# Mutations at the interface between a nanobody and a DUF4180 domain-containing protein

A tyrosine on a helix was the most distinctive residue of the site studied here, on a DUF4180 domain-containing protein from Pelagibacterium. All structures and effects on binding described below were predicted by computation, and none was measured.

Target sequence: MRHVSIGGQVIVVVDDNGLQLNDEQGALDLLGEIYGSEAEWVAIPVSRLAPDFFELRNRKAGGFFQKLTNYRMKALIVGDISEHLANSKALQDFVRECNRGGSFRFLNCLSELAGSATSP

Starting nanobody: QVQLQESGGGLVQPGGSLRLSCAASGTTYSMGFMGWYRQAPGKERELVASIDSRGLADYAESVEGRFTISRDNVKNTLYLQMNSLKPEDTAMYYCRDFKRKSWGQGTQVTVSS

Structure prediction before any mutation:
């Protein structure tokens, strides 16, 4: 894993390869993987998410994010999810609400943060 | 390599208490993100409690208010204080080191009258 600094915030960036993260247990595995980092934000490549993570009915994404919140971890989901968005209005709404809420944000790439003023 | 060894299990009446310990050892080892799991006969292993290096803890709904996870970073020991035990708490209890992806061998807790 590596660390980057954007807008005065340290972000731990997890590797593209590793266990697929898919629910509450995936969040615990992620928290174990990044243990020792002092970063407030973790950047998670979409390649690390289980194929059905974005099917909101299964509650996997909700459980995942709630566990991160319980341990005061904020997250950037990094990668192209346009096909998932095209097939689900609920996901579009969820992503919009996450991006407004300040704790979880969806980005195509980390370079999108270069235009942010003070935080990811 | 890390070795995790649970202890403190046993037979107890409903309403009783037990304190589980997990002694962790290894070359240059310190505890990271840790947890307690349990597995009842015929069921999947389930998370009971987790705790980070700061001592921030989270609990399964079924045990919240009755169980307390804690840690001693000097002794590299994880604890689970179990109060108000119920028959449904009967299970093999396992210590988990999430970073190392390691399990202990388990300690049996049996709650019966």

Numbering runs sequentially along each chain, without an antibody scheme. The target's tyrosine, Tyr71, and its neighbours Lys67, Asn70 and Arg72 faced the binder's CDR2. The rest of the site comprised the target's helical residues from Glu24 to Glu33 and its loop residues Leu19 and Tyr35. In each round, mutations were applied to the best binder so far, called the incumbent.

## 1. Met31 to Leu and Phe33 to Ile

In CDR1, Met31 made a backbone hydrogen bond to target Tyr35, and Phe33 lay against target Leu28, Leu31, Gly32 and Tyr71. The double variant's predicted affinity for the target increased, and it became the incumbent.

The new leucine only grazed target Tyr35, while Ile33 kept the old contacts except target Gly32. Elsewhere, binder Arg96 gained a salt bridge to target Asp29. A smaller hydrophobic side chain may have let the surfaces settle together, although neither mutation was tested alone.

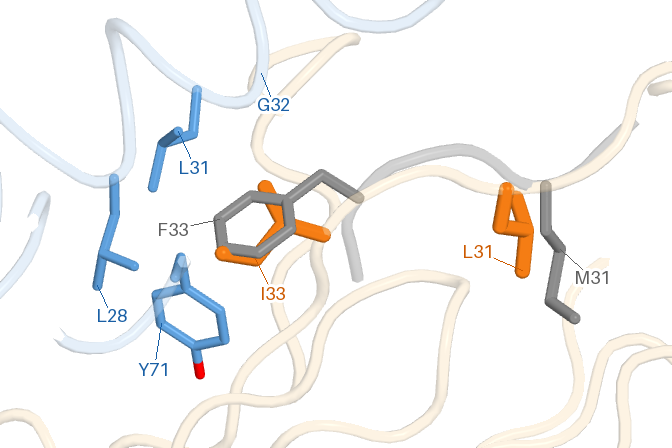
Phe33 to Ile and Met31 to Leu, with old side chains gray, new ones orange, and target Leu28, Leu31, Gly32 and Tyr71 blue. Throughout, dashed lines are the polar contacts of just the one model drawn; the text goes by what most predictions agree on, which may be fewer bonds.

## 2. Asp58 to Asn

Asp58 in CDR2 formed a salt bridge with target Lys67, hydrogen-bonded to target Asn70 and rested against target Tyr71. With Asp58 to Asn, the binder was predicted to grip the target far worse, and the mutation was dropped.

The variant could not be placed reliably on the target. Asparagine has nearly the shape of aspartate but no charge, which suggested that the salt bridge was important.

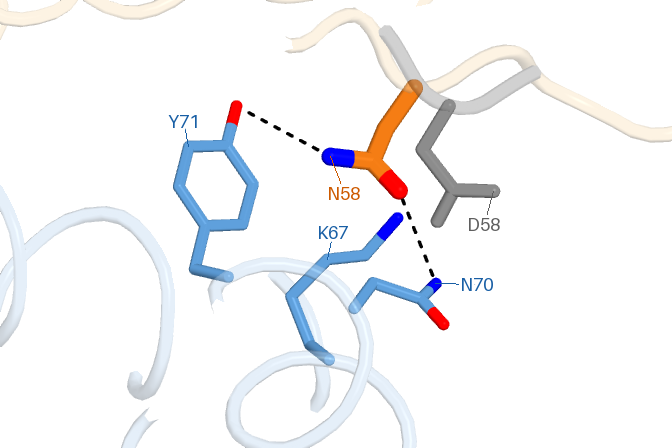
Asp58 to Asn, with target Lys67, Asn70 and Tyr71.

## 3. Ser53 to Leu and Ala57 to Val

In CDR2, Ser53 sat against target Tyr35, and Ala57 brushed target Tyr71. Applied to the incumbent, the pair strongly disfavored computed binding and was discarded.

No dependable model of the complex emerged. Both mutations added bulk and may have crowded the interface or distorted the loop, but their effects could not be separated.

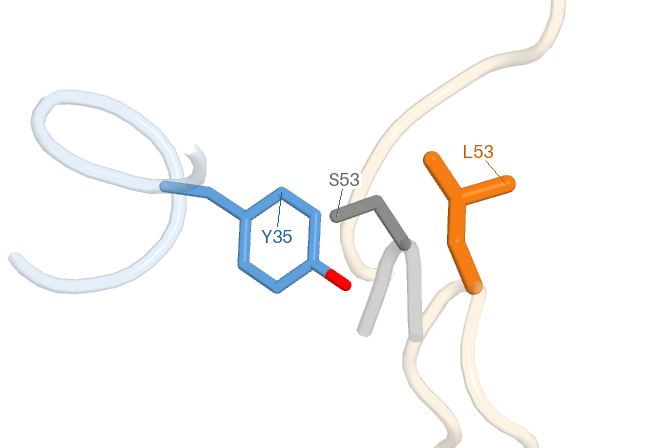
Ser53 to Leu, with target Tyr35.

## 4. Leu56 to Glu

Leu56 in CDR2 leaned on target Tyr71 and Arg72. After Leu56 to Glu, the modelled interface was plausibly much less stable, so leucine stayed.

Glu56 formed a salt bridge with target Arg72 but gave up the packing on target Tyr71, and binder Arg54 lost its hydrogen bond to that tyrosine's backbone. The new charge pair probably could not repay the loss of hydrophobic cover over the ring.

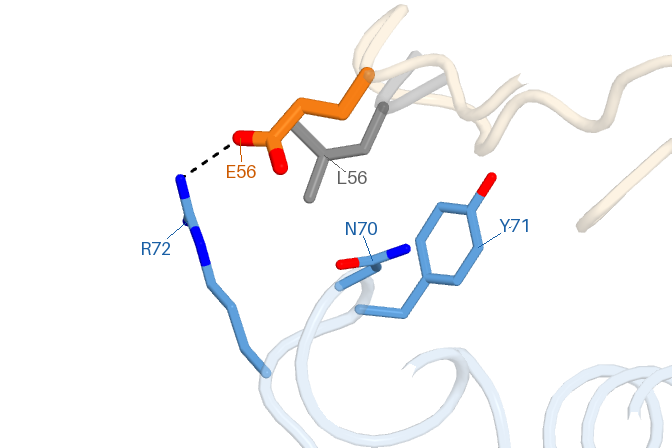
Leu56 to Glu, with target Asn70, Tyr71 and Arg72.

## 5. Ile51 to Phe and Asp58 to Ser

Ile51 in CDR2 made a backbone hydrogen bond to target Tyr71, while Asp58 engaged target Lys67, Asn70 and Tyr71. This variant's predicted affinity decreased sharply, and the incumbent stood.

Its position on the target was uncertain. Removing the charge at position 58 could have been enough, as in round 2, though the bulky phenylalanine may have contributed.

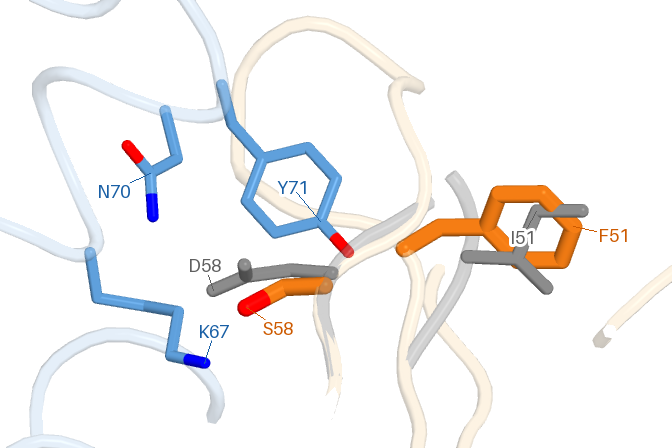
Asp58 to Ser and Ile51 to Phe, laid onto the earlier design's pose, with target Lys67, Asn70 and Tyr71.

## 6. Asp58 to Tyr

Here Asp58, the partner of target Lys67 and Asn70, gave way to a large aromatic residue. With tyrosine, the binder was expected to hold the target far more weakly, and aspartate was retained.

Again no trustworthy arrangement was found. Asparagine, serine and tyrosine can all form hydrogen bonds, so the missing negative charge was the simplest shared explanation.

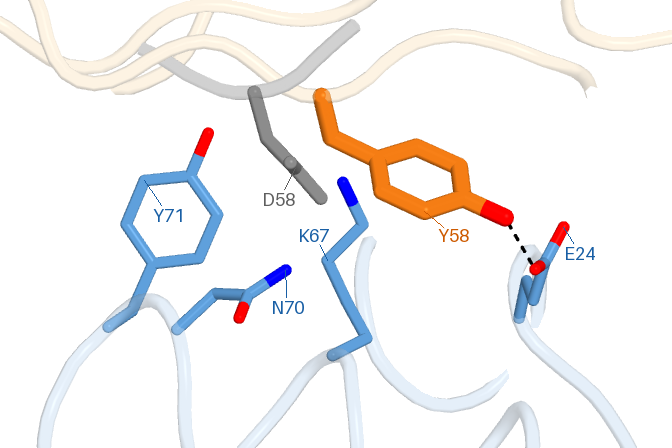
Asp58 to Tyr, with target Glu24, Lys67, Asn70 and Tyr71.

## 7. Ser53 to Val

Ser53, which contacted target Tyr35, was mutated alone. Applied to the incumbent, Ser53 to Val was roughly neutral for predicted binding and was not adopted.

Val53 met the same tyrosine, and binder Tyr37 gained a hydrogen bond to target Gln25. The serine hydroxyl therefore seemed dispensable, and a small branched side chain acceptable.

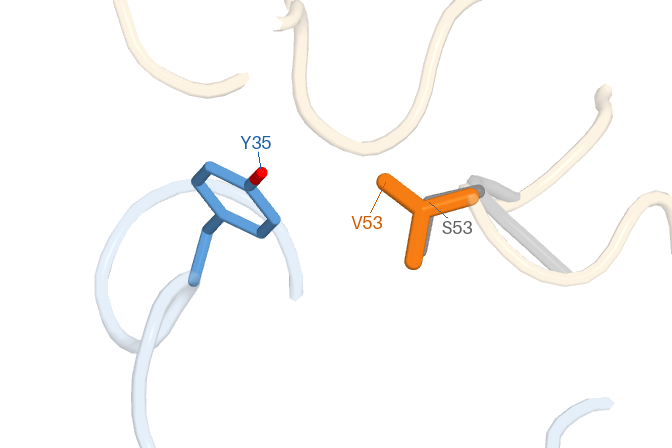
Ser53 to Val, with target Tyr35.

## 8. Ile51 to Ala and Arg54 to Tyr

Ile51 had a backbone hydrogen bond to target Tyr71. Arg54, also in CDR2, bonded to that tyrosine's backbone and had started out near the like charge of target Arg72. After both mutations, the computed interface was plausibly far less stable, and neither was kept.

Ala51 preserved its backbone bond, but Tyr54 lay against target Tyr35 instead, and binder Ser50 and Asp52 each lost an interaction with target Tyr71. Either mutation may have shifted CDR2 away from that residue.

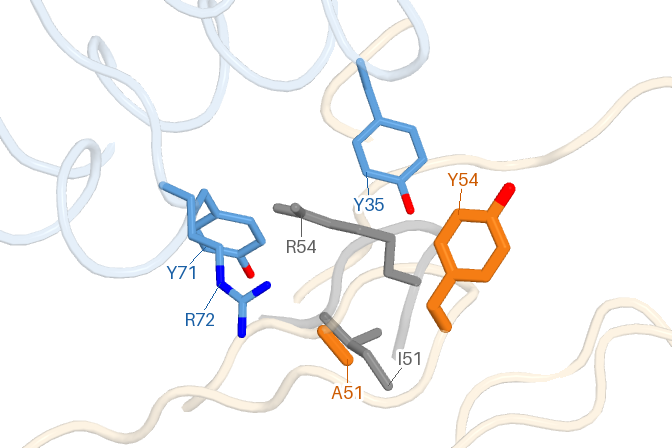
Arg54 to Tyr and Ile51 to Ala, with target Tyr35, Tyr71 and Arg72.

## 9. Phe98 to His

Phe98 in CDR3 rested on target Leu28 and Asp29. The Phe98 to His variant's predicted affinity increased, making it the new incumbent.

His98 kept those contacts and added a hydrogen bond to target Asp29, which binder Lys101 now also touched. Histidine probably suited this boundary between hydrophobic and acidic surface because it offers both a flat ring and a hydrogen-bond donor.

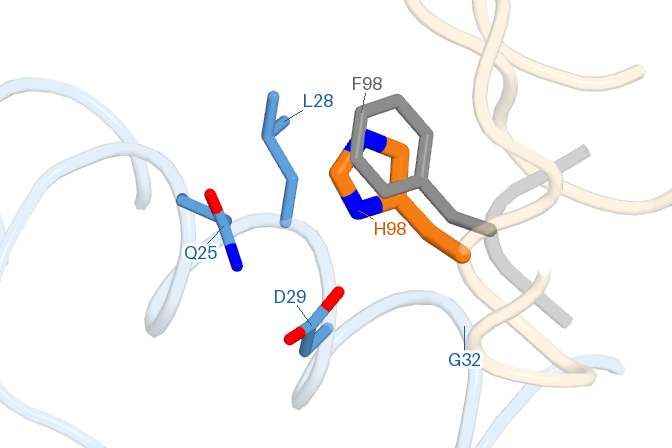
Phe98 to His, with target Gln25, Leu28, Asp29 and Gly32.

## 10. Gly32 to Ala and Arg96 to Asn

Binder Gly32 in CDR1 scarcely reached target Tyr35, whereas Arg96 in CDR3 formed a salt bridge with target Asp29. With these mutations, the binder's modelled grip was far worse, and both were rejected.

The complex could not be modelled with confidence. Loss of the salt bridge was a likely cause, but alanine could also have disturbed a backbone shape that required glycine.

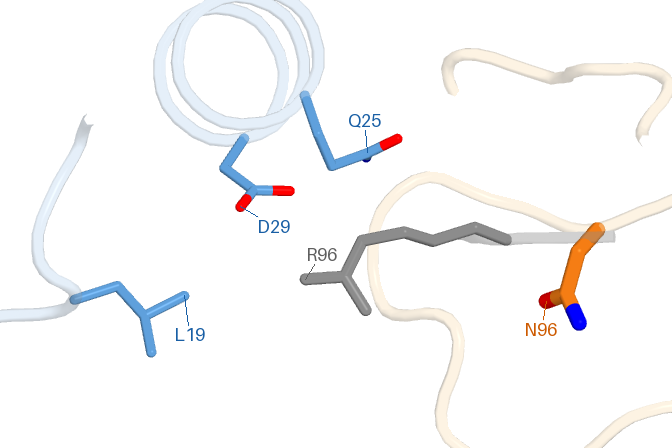
Arg96 to Asn, with target Leu19, Gln25 and Asp29.

## 11. Leu31 to Asn and Ala57 to Ser

Binder Leu31 and Ala57 made only glancing contact with target Tyr35 and Tyr71, respectively. Applied to the incumbent, the polar replacements disfavored predicted binding and were not carried forward.

Asn31 settled against target Tyr35 and Ser57 remained peripheral, but binder Ser50, Leu56 and Asp58 each lost an interaction with target Tyr71. Loosening there may have outweighed the gains, whichever mutation caused it.

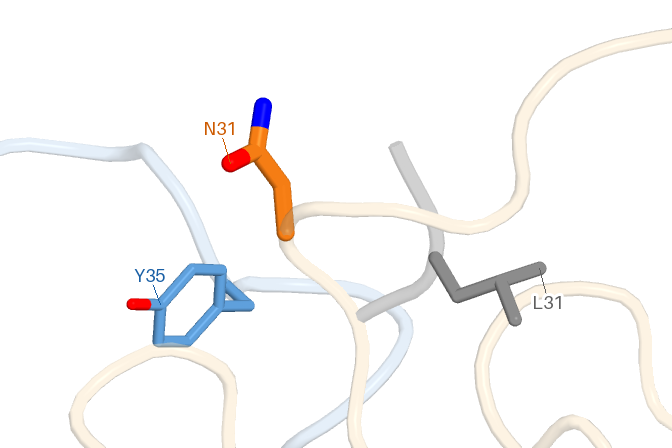
Leu31 to Asn, with the old binder laid onto the new pose beside target Tyr35.

## 12. Arg54 to Gly and Lys99 to Val

By now Arg54 only skimmed target Tyr71, while Lys99 in CDR3 lay over target Gly32 and Tyr35. After these mutations, the modelled interface was plausibly more stable, and the variant became the incumbent.

Gly54 made no lasting contact, Val99 covered the same patch as the lysine, and binder Lys101 gained a hydrogen bond to the backbone of target Asp29. Valine may have suited that uncharged patch, or removing arginine may have eased repulsion from target Arg72; the round did not distinguish them.

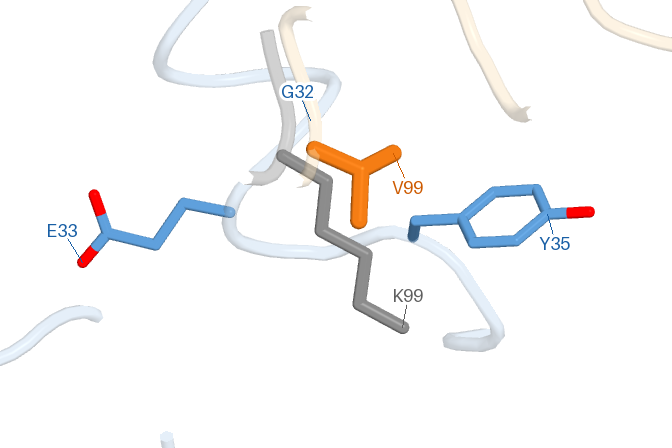
Lys99 to Val, with target Gly32, Glu33 and Tyr35.

## 13. Ser30 to Ala

Ser30 in CDR1 lay at the fringe of target Tyr35. The Ser30 to Ala variant's computed affinity was about maintained, and the incumbent was unchanged.

Ala30 was equally marginal, suggesting that the hydroxyl contributed little.

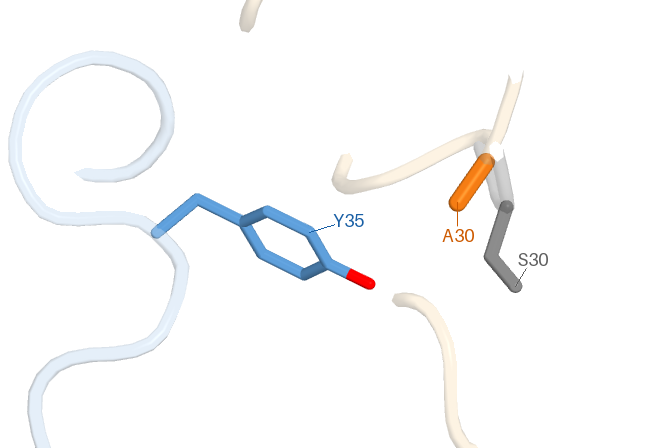
Ser30 to Ala, with target Tyr35.

## 14. Ser50 to Met

Ser50 in CDR2 nestled against target Leu28 and Tyr71, with both backbone and side-chain hydrogen bonding to the tyrosine. With Ser50 to Met, the binder was predicted to grip far worse, so serine remained.

No reliable placement was obtained. Methionine lacks the hydroxyl and was probably too long for this space.

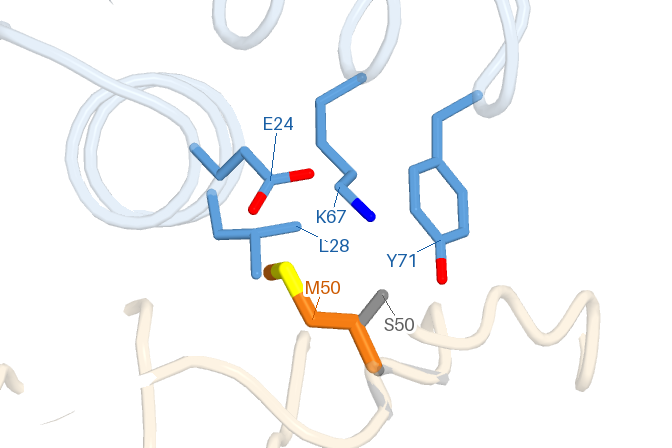
Ser50 to Met, laid onto the earlier design's pose, with target Glu24, Leu28, Lys67 and Tyr71.

## 15. His98 to Tyr and Val99 to Lys

His98 touched target Leu28 and hydrogen-bonded to target Asp29, and Val99 covered target Gly32 and Tyr35. Applied to the incumbent, the larger ring and restored lysine strongly disfavored predicted binding and were set aside.

Both kept the packing, but the hydrogen bond from position 98 disappeared, as did the contacts of binder Lys101 with target Asp29. A poorer fit around that aspartate was a likely reason, although neither mutation was isolated.

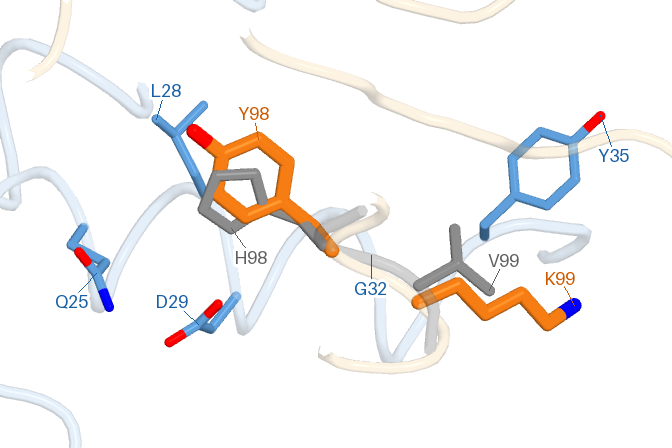
His98 to Tyr and Val99 to Lys, with target Gln25, Leu28, Asp29, Gly32 and Tyr35.

## 16. Ile51 to Thr and His98 to Asn

Ile51 held its backbone hydrogen bond to target Tyr71, and His98 spanned target Leu28 and Asp29. After these mutations, the predicted interface was plausibly much less stable, and the incumbent was retained.

Thr51 hardly reached target Tyr71, Asn98 bonded to target Gln25 instead, and binder Ile33 slipped off target Leu28 and Tyr71. Either mutation may have disrupted this central packing.

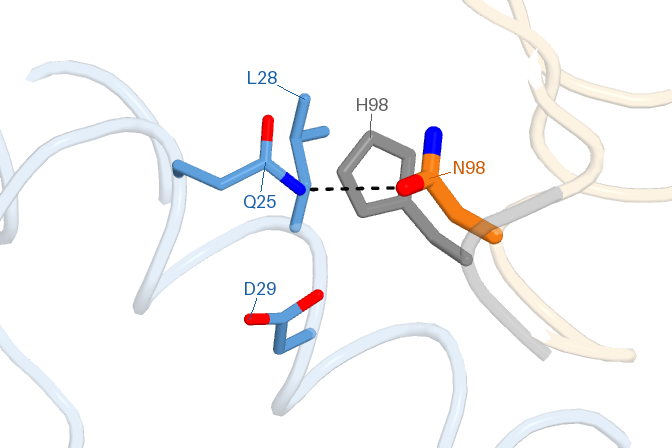
His98 to Asn, with target Gln25, Leu28 and Asp29.

## The final design and the target's preferences

The best design was the incumbent from round 12, which was predicted to bind far better than the start. It carried Met31 to Leu, Phe33 to Ile, Arg54 to Gly, Phe98 to His and Lys99 to Val.

Final nanobody: QVQLQESGGGLVQPGGSLRLSCAASGTTYSLGIMGWYRQAPGKERELVASIDSGGLADYAESVEGRFTISRDNVKNTLYLQMNSLKPEDTAMYYCRDHVRKSWGQGTQVTVSS

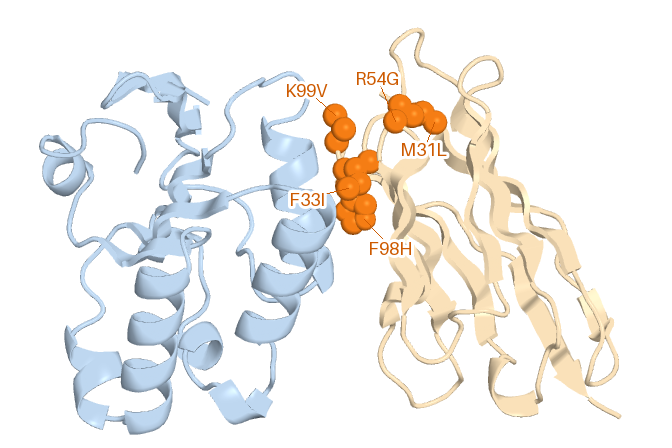
The whole final complex, with the target pale blue, the binder pale orange and side chains that differ from the start as orange spheres.

The predictions favored a binder that surrounded target Tyr71 with a small hydroxyl side chain at position 50 and hydrophobic ones at 33 and 56. They also favored complementary charges nearby: aspartate at 58 for target Lys67 and, less certainly, arginine at 96 for target Asp29. Position 98 did best with histidine, which could both lie on target Leu28 and hydrogen-bond to target Asp29. Glycine at 54 and valine at 99 were favored as a pair, while positions 30 and 53 tolerated modest changes.

The predictions argued against removing the charge at 58, placing a long side chain at 50 or trading hydrophobic packing at 56 for a salt bridge. Replacing binder Ile51 or His98 also looked risky, although those mutations were only tested in pairs.